# Reshaping a nanobody against a DUF5659 protein

Our target is a DUF5659 domain-containing protein from unclassified Candidatus Dependentiae.

Target sequence: MQCQYYQAIVDVPHTWFVCGILRNEDNLVFERTLETDPRILEFFVTAEQEAEFLDLMHYFISCGYLESLQKMENRLCC

Starting nanobody, numbered sequentially along the chain: QVQLVESGGGLVQAGGTLKLSCAASGSMSSMSLTAWYRQAPGKQRELVASIIIDRLIRYADSVKGRFTISKDNAENTLYLRMNSLKPEDTAVYYCKALYIDYHGGEEYWGQGTQVTVSS

Backbone model:
């Protein structure tokens, strides 16, 4: 299965909300903090779920909970 | 502490319509996620539809275009309107609400309402 890969900077005081939502929504995305910088979240999402994922990410950005969402080349095996 | 009570289930013929309601004893607007799940006999509970942060609505592929989730925060009620029902939709339907704060999340579940679709 091929995953799309994103990174974003999280507003640290709201990490609990962002992750709480994502972890409780079935089959949308797998997220984790970057080992080298806990302010950065990594996101792994299938192409099928990508549109809904982006809608939610843009909402978090509009609230100030996330910024700098970037689609990146996935050099890690998903 | 929030209690959720489902209603509106019953027996209906294929092609029929039902509207499920889930009344909350507390504030529905304070819930970060509200959803309907279902469990058919011998199967695991599965997501049917969800409303995330009063904005993003998701549906399982099997019900998309036939079911509509909605929420009335003033009435503290979550709804599921089910059109074009199929025998495969037969299940116990459960209401879920998730409250999230900086200490963690708390899930609330209803007792379920039976929906039976005859062919």
């Amino acid at each position: 299965m091929q995953c799309q890969y994103y990174q974003a900077i999280v507003d640290v005081p709201h990490t609990w909300f962002v992750c709480g939502i994502l972890r409780n929504e079935d089959n949308l995305v797998f997220e984790r903090t970057l080992e080298t910088d806990p302010r950065i979240l990594e996101f792994f999402v299938t192409a099928e779920q990508e549109a809904e994922f982006l809608d939610l990410m843009h909402y978090f950005i509009s609230c100030g909970y996330l910024e700098s969402l970037q689609k990146m080349e996935n050099r890690l095996c998903c | 502490q929030v209690q959720l009570v489902e209603s509106g289930g019953g027996l209906v013929q294929a092609g029929g319509t039902l509207k499920l309601s889930c009344a909350a004893s507390g504030s529905m607007s304070s819930m970060s996620l509200t959803a309907w799940y279902r469990q058919a006999p011998g199967k695991q509970r599965e997501l049917v539809a969800s409303i995330i942060i009063d904005r993003l609505i998701r549906y399982a592929d099997s019900v998309k275009g036939r079911f509509t989730i909605s929420k009335d925060n003033a009435e503290n009620t979550l709804y599921l309107r089910m059109n074009s029902l199929k025998p495969e939709d037969t299940a116990v339907y459960y209401c879920k609400a998730l409250y999230i704060d900086y200490h963690g999340g708390e899930e609330y579940w209803g007792q379920g309402t039976q929906v039976t679709v005859s062919s």

Every structure and every effect on binding that we discuss is a computed prediction, not a measurement.

## 1. Arg58His

Let's begin in the binder's CDR2, with Arg58His. Arg58 forms salt bridges with the target's Glu25 and Glu52 and packs against both, as well as Leu28. It also hydrogen-bonds to the target's Gln49 and to the backbone of Asp26 and Asn27.

The replacement is predicted to be harmful, so the starting design remains our incumbent, the best so far. No reliable bound arrangement emerges. Histidine is shorter and mostly neutral, and probably cannot bridge the two glutamates.

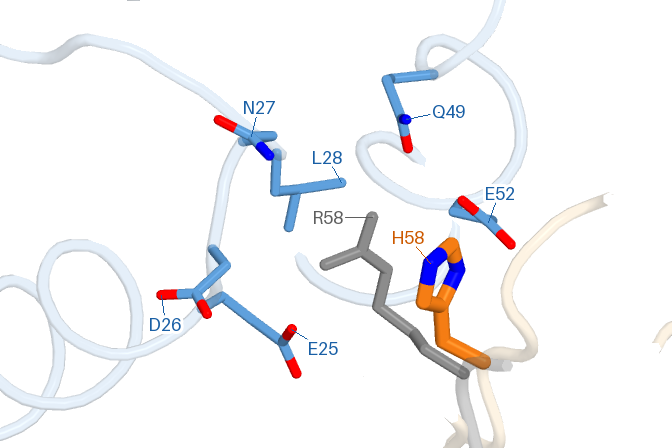
Arg58His, with the old side chain in gray, the new one in orange, and target residues Glu25 to Leu28, Gln49 and Glu52 in blue. In every panel, a dashed line is a polar contact in that particular model; the text counts only contacts that most of the models share.

## 2. Ser32Asn/Gly105Gln

Now take a pair, Ser32Asn/Gly105Gln. Ser32, in CDR1, only grazes the target's Phe17 and Ile21, while Gly105, in CDR3, has no lasting contact.

Together they are predicted to be helpful, and this design becomes the incumbent. Asn32 rests against Phe17 and Ile21, and Gln105 hydrogen-bonds to the target's Asn24. The longer side chains seem to reach surface that the small ones left unused, though we cannot divide the credit between them.

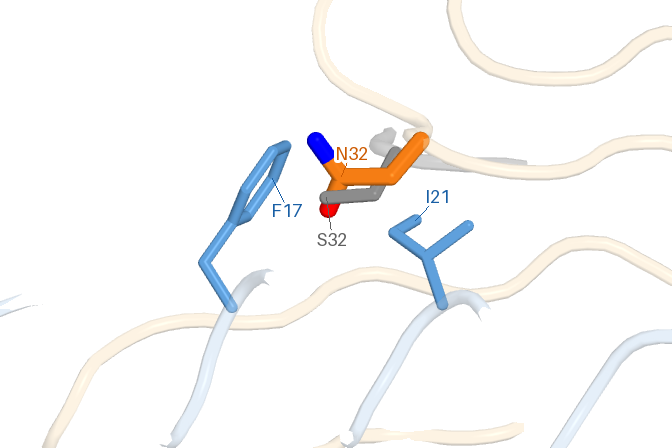
Ser32Asn beside the target's Phe17 and Ile21.

## 3. Ser50Arg/Ile53Val

On that background we try Ser50Arg/Ile53Val, both in CDR2. Ser50 hydrogen-bonds to the target's Glu25, and Ile53 lies against its Ile21, Leu56 and Tyr59.

We keep the incumbent, because this pair is predicted to be harmful. Arg50 does form a salt bridge with Glu25, and Val53 touches the target's Phe17 and Tyr59. But the binder's Leu33, Tyr37 and Leu56 lose their respective contacts with Glu25, Asp26 and Glu52. The bulky arginine may displace its neighbors, or valine may fill the hydrophobic patch less well.

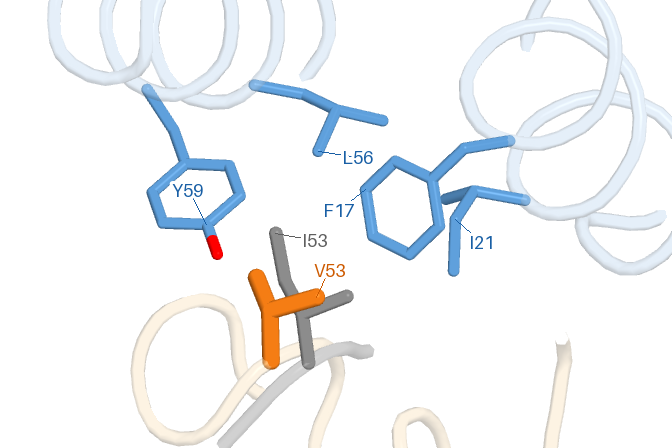
Ile53Val with the target's Phe17, Ile21, Leu56 and Tyr59.

## 4. Arg58Lys

What about Arg58Lys? The binder's arginine links the target's Glu25 and Glu52 while bonding to the nearby loop backbone, and lysine carries the same charge.

This replacement is predicted to be very harmful, and we leave it behind. The binder has no dependable placement on the target. Charge alone is apparently insufficient: lysine's amine cannot reproduce the flat spread of hydrogen-bond donors in arginine's guanidinium group.

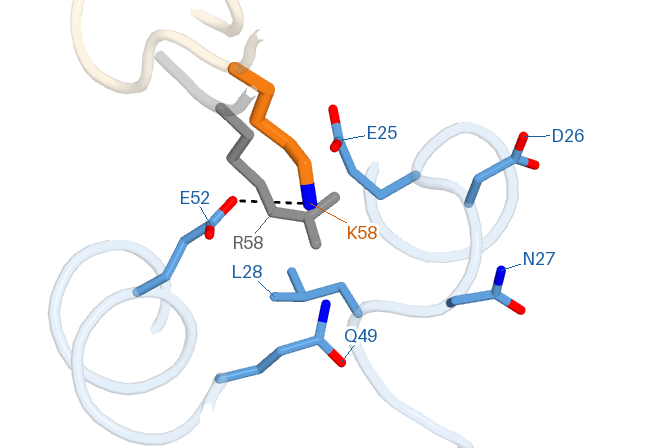
Arg58Lys among the target's Glu25 to Leu28, Gln49 and Glu52.

## 5. Arg58Glu

Arg58Glu puts an acid where the binder's arginine pairs with the target's Glu25 and Glu52.

The prediction is that this is severely harmful, so the incumbent stands. We have no trustworthy complex to inspect, but a carboxylate would probably repel both glutamates, and it cannot donate hydrogen bonds to the backbone.

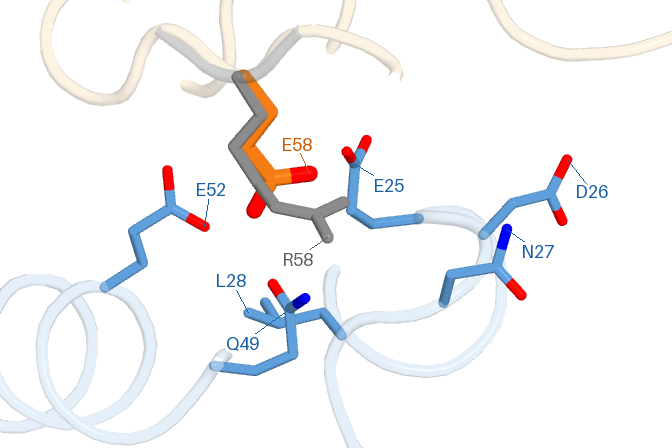
Arg58Glu laid onto the incumbent's pose, near the target's Glu25 to Leu28, Gln49 and Glu52.

## 6. Lys96Ala/Asp101Leu

We move to CDR3 for Lys96Ala/Asp101Leu. Lys96 just brushes the target's Asn24, and Asp101 just brushes its Trp16.

The pair is predicted to be harmful and is dropped. No convincing binding geometry results, which the loss of such faint contacts does not explain. Perhaps one of these charged residues helps shape the loop.

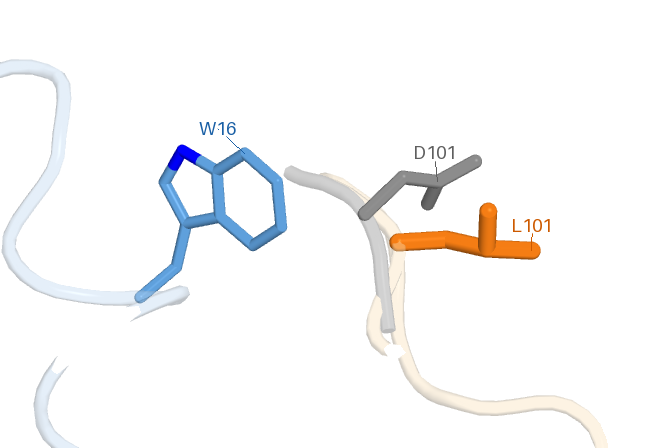
Asp101Leu next to the target's Trp16.

## 7. Leu33Val

Leu33Val shortens a CDR1 side chain that sits against the target's Asn24 and Glu25.

This one is predicted to be harmless, leaving things about level, so the incumbent keeps its leucine. Val33 only skims the target's Ile21, Asn24 and Glu25. The binder loses the hydrogen bonds from Tyr37 to Asp26 and from Gln105 to Asn24, along with Ile53's packing on Ile21. Its Lys96 gains a hydrogen bond to Asn24, which may compensate.

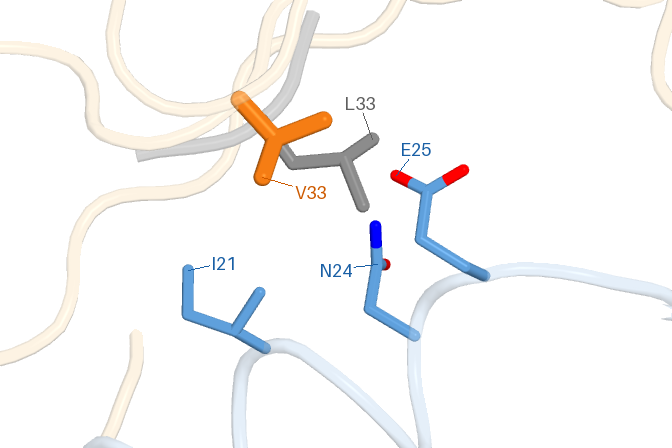
Leu33Val facing the target's Ile21, Asn24 and Glu25.

## 8. Leu33Phe

Now we go larger. Leu33Phe places an aromatic ring where the binder's leucine meets the target's Asn24 and Glu25.

The ring is predicted to be harmful, and leucine stays. Phe33 touches the same residues, but the binder's Tyr37 loses its bond to Asp26, and Arg58 stops packing against Glu25. Valine also lost the Tyr37 bond at no net cost, so crowding around Glu25 is the likelier explanation.

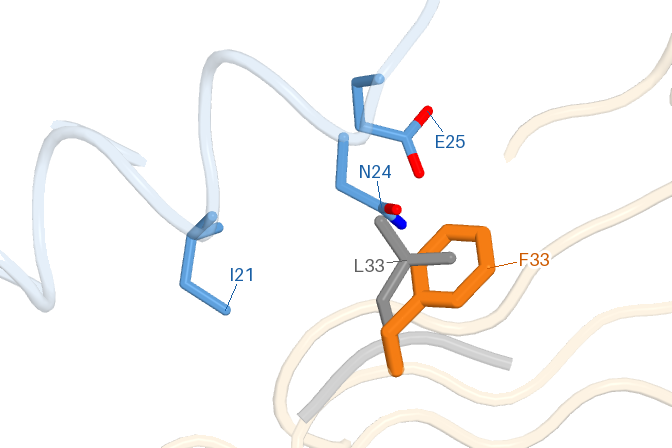
Leu33Phe facing the target's Ile21, Asn24 and Glu25.

## 9. Leu33Val/Ile53Ser

Leu33Val/Ile53Ser shrinks two binder side chains at once. Leu33 contacts the target's Asn24 and Glu25, and Ile53 its Ile21, Leu56 and Tyr59.

This combination is predicted to be harmful, and we set it aside. Val33 again makes only light contact, with the binder's Lys96 bond gained and its Tyr37 bond lost. Ser53 retains just Tyr59. The binder's Arg55 also loses its salt bridge to Asp55, and Arg58 its packing on Glu25. Since Leu33Val alone was harmless, suspicion falls on serine, which is small and polar for this hydrophobic patch.

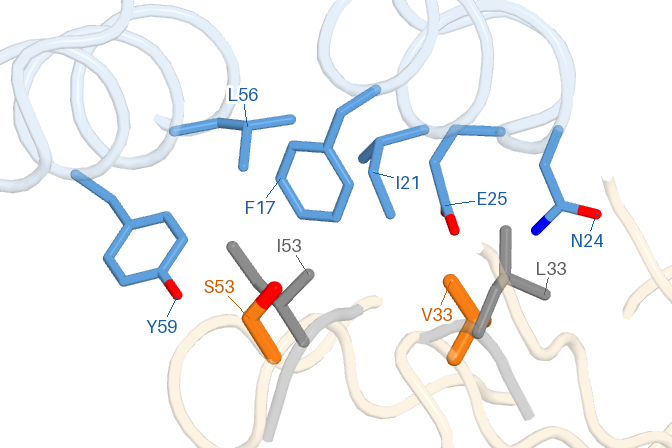
Ile53Ser and Leu33Val with the target's Phe17, Ile21, Asn24, Glu25, Leu56 and Tyr59.

## 10. Ser50His

Next comes Ser50His, at the small binder residue that hydrogen-bonds to the target's Glu25.

Histidine is predicted to be harmful here, so serine remains. The design cannot be placed on the target with any certainty. Recall that the design with arginine here also fell behind; both results suggest that there is little room beside Glu25.

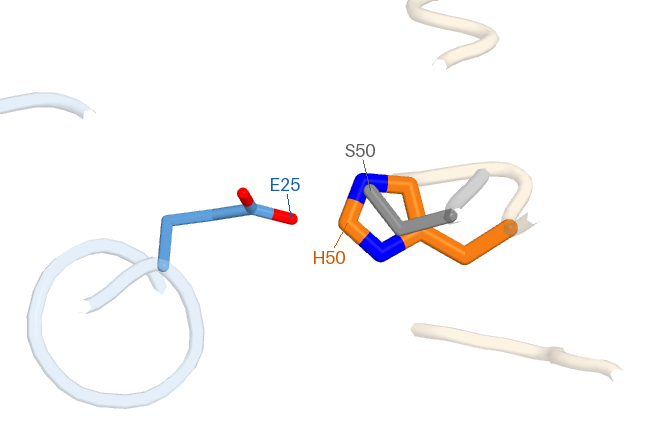
Ser50His beside the target's Glu25.

## 11. Leu56Tyr/Arg58Ser

Consider Leu56Tyr/Arg58Ser in CDR2. The binder's Leu56 leans on the target's Glu52, which Arg58 also engages, along with Gln49 and the loop from Glu25 to Leu28.

These replacements are predicted to be strongly harmful, and neither is kept. The bound arrangement is uncertain. Losing arginine could well account for the damage, so we learn little about the tyrosine.

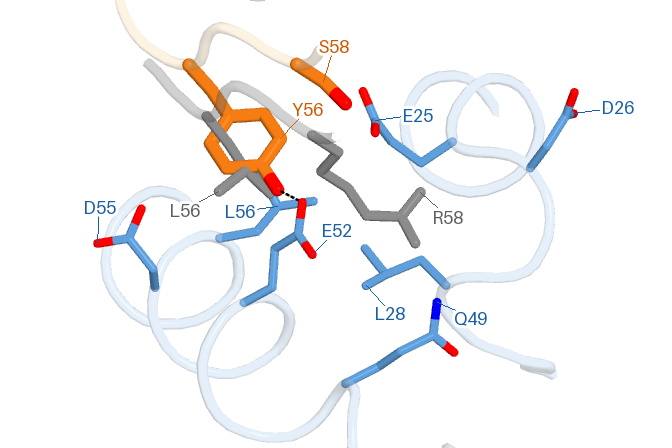
Arg58Ser and Leu56Tyr with target residues including Glu25, Asp26, Glu52 and Asp55.

## 12. Lys96Asn/Glu107Thr

With Lys96Asn/Glu107Thr, two charged CDR3 residues become neutral. Each makes only glancing contact with the target's Asn24.

The incumbent holds, as the pair is predicted to be harmful. Neither new residue keeps a steady contact. The binder's Leu33 gains packing on Ile21, while its Tyr37 loses the bond to Asp26, and these shifts offer no clear explanation. Both designs that replace Lys96 fare worse, but neither isolates it.

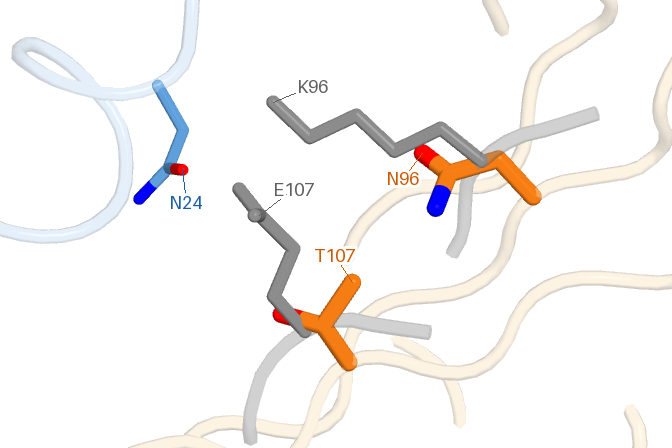
Lys96Asn and Glu107Thr around the target's Asn24.

## 13. Leu56His

Leu56His changes the binder's position 56 alone, exchanging the leucine that touches the target's Glu52 for a small aromatic ring.

The exchange is predicted to be harmful and is not retained. Without a well-defined complex, we can only infer that polar histidine is a poor substitute for a hydrophobic side chain here.

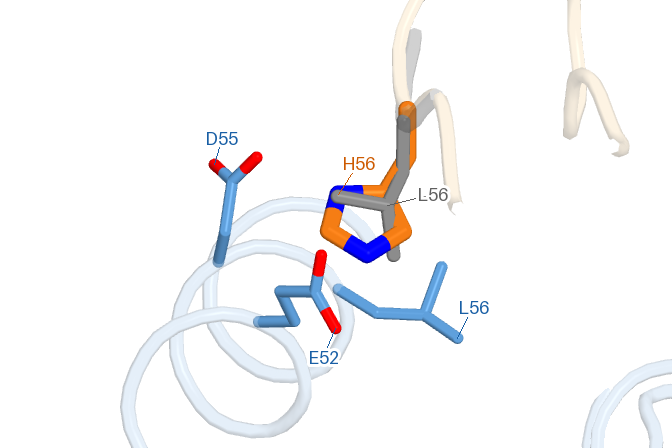
Leu56His laid onto the incumbent's pose, beside the target's Glu52, Asp55 and Leu56.

## 14. Arg58His/Gln105Leu

In Arg58His/Gln105Leu, we alter both the binder's link between the target's Glu25 and Glu52 and the glutamine that hydrogen-bonds to the target's Asn24.

The predicted effect is very harmful, and the incumbent is unchanged. No reliable pose is found. Histidine was already unfavorable alone, and leucine's side chain cannot hydrogen-bond to Asn24, which may add to the cost.

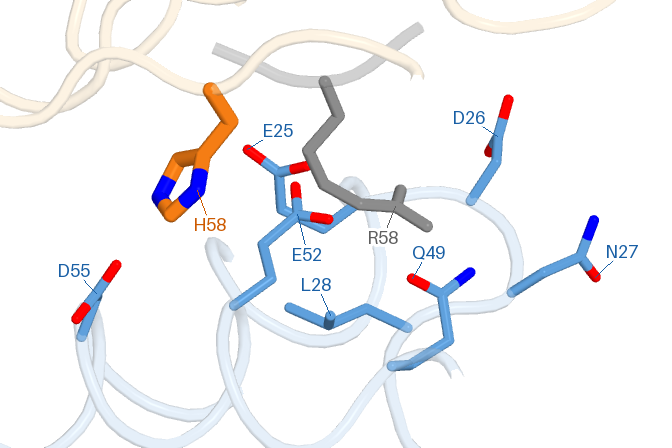
Arg58His with the target's Glu25 to Leu28, Gln49, Glu52 and Asp55.

## 15. Leu56Phe

Leu56Phe puts a nonpolar ring in place of the binder's leucine that rests on the target's Glu52.

This replacement is predicted to be very helpful, and we have a new incumbent. Phe56 packs against Asp55, Leu56 and Tyr59 on the target's helix, although the binder's Arg55 gives up its salt bridge to Asp55. The broad hydrophobic contact seems to outweigh that loss. Compare histidine, which is also aromatic but is smaller and probably too polar to be buried here.

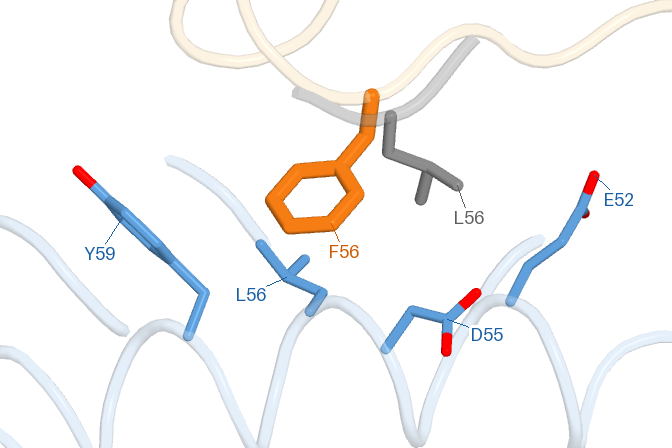
The binder's Leu56Phe with the target's Glu52, Asp55, Leu56 and Tyr59.

## 16. Glu107Val

Carrying Phe56 forward, we try Glu107Val in CDR3, where the glutamate scarcely reaches the target's Asn24.

Valine is predicted to be helpful, and this design takes over as incumbent. Val107 touches Asn24 just as lightly, so the contacts do not explain the gain. One possibility is that shedding a negative charge suits this acidic face of the target.

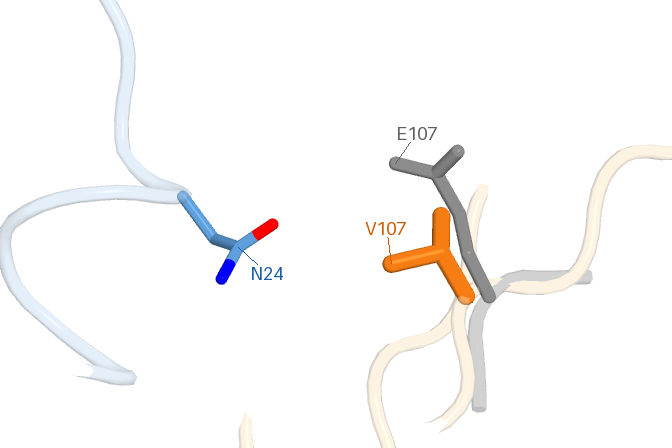
Glu107Val near the target's Asn24.

## What this target wants

That incumbent is our best design overall. It carries Ser32Asn/Leu56Phe/Gly105Gln/Glu107Val, has a confidently modelled interface, and is predicted to bind far better than the start.

Final sequence: QVQLVESGGGLVQAGGTLKLSCAASGSMSSMNLTAWYRQAPGKQRELVASIIIDRFIRYADSVKGRFTISKDNAENTLYLRMNSLKPEDTAVYYCKALYIDYHGQEVYWGQGTQVTVSS

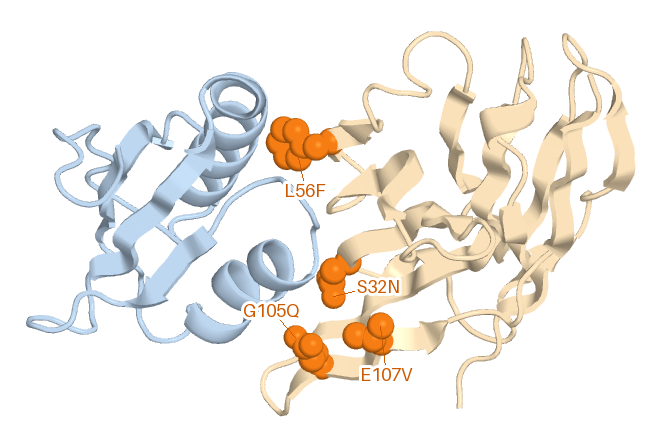
The whole final complex, with the target in pale blue, the binder in pale orange, and side chains that differ from the start as orange spheres.

So what do the predictions favor? First, they favor arginine at binder position 58, joining the target's Glu25 and Glu52 and bonding to its loop backbone. Every design without it falls behind, even the one with lysine. Nearby, they favor a small hydrogen-bonding serine at 50 and a moderate aliphatic side chain, leucine or valine, at 33.

Second, they favor hydrophobic cover for the target's helices. The binder's Phe56 lies on Asp55, Leu56 and Tyr59, and its Ile53 on Phe17, Tyr59 and Phe60. The binder's Ile100 and Tyr102 cover Trp16, though we have not varied them.

Third, they favor Asn32 and Gln105, taken as a pair, reaching the target's Phe17 and Asn24. Valine is preferred to glutamate at binder position 107, and Lys96, which ends up bonded to the backbone of Asn24, seems worth keeping.

What the predictions advise against in the binder is replacing Arg58, adding bulk at 33 or 50, and putting a polar side chain such as histidine at 56 or, probably, serine at 53.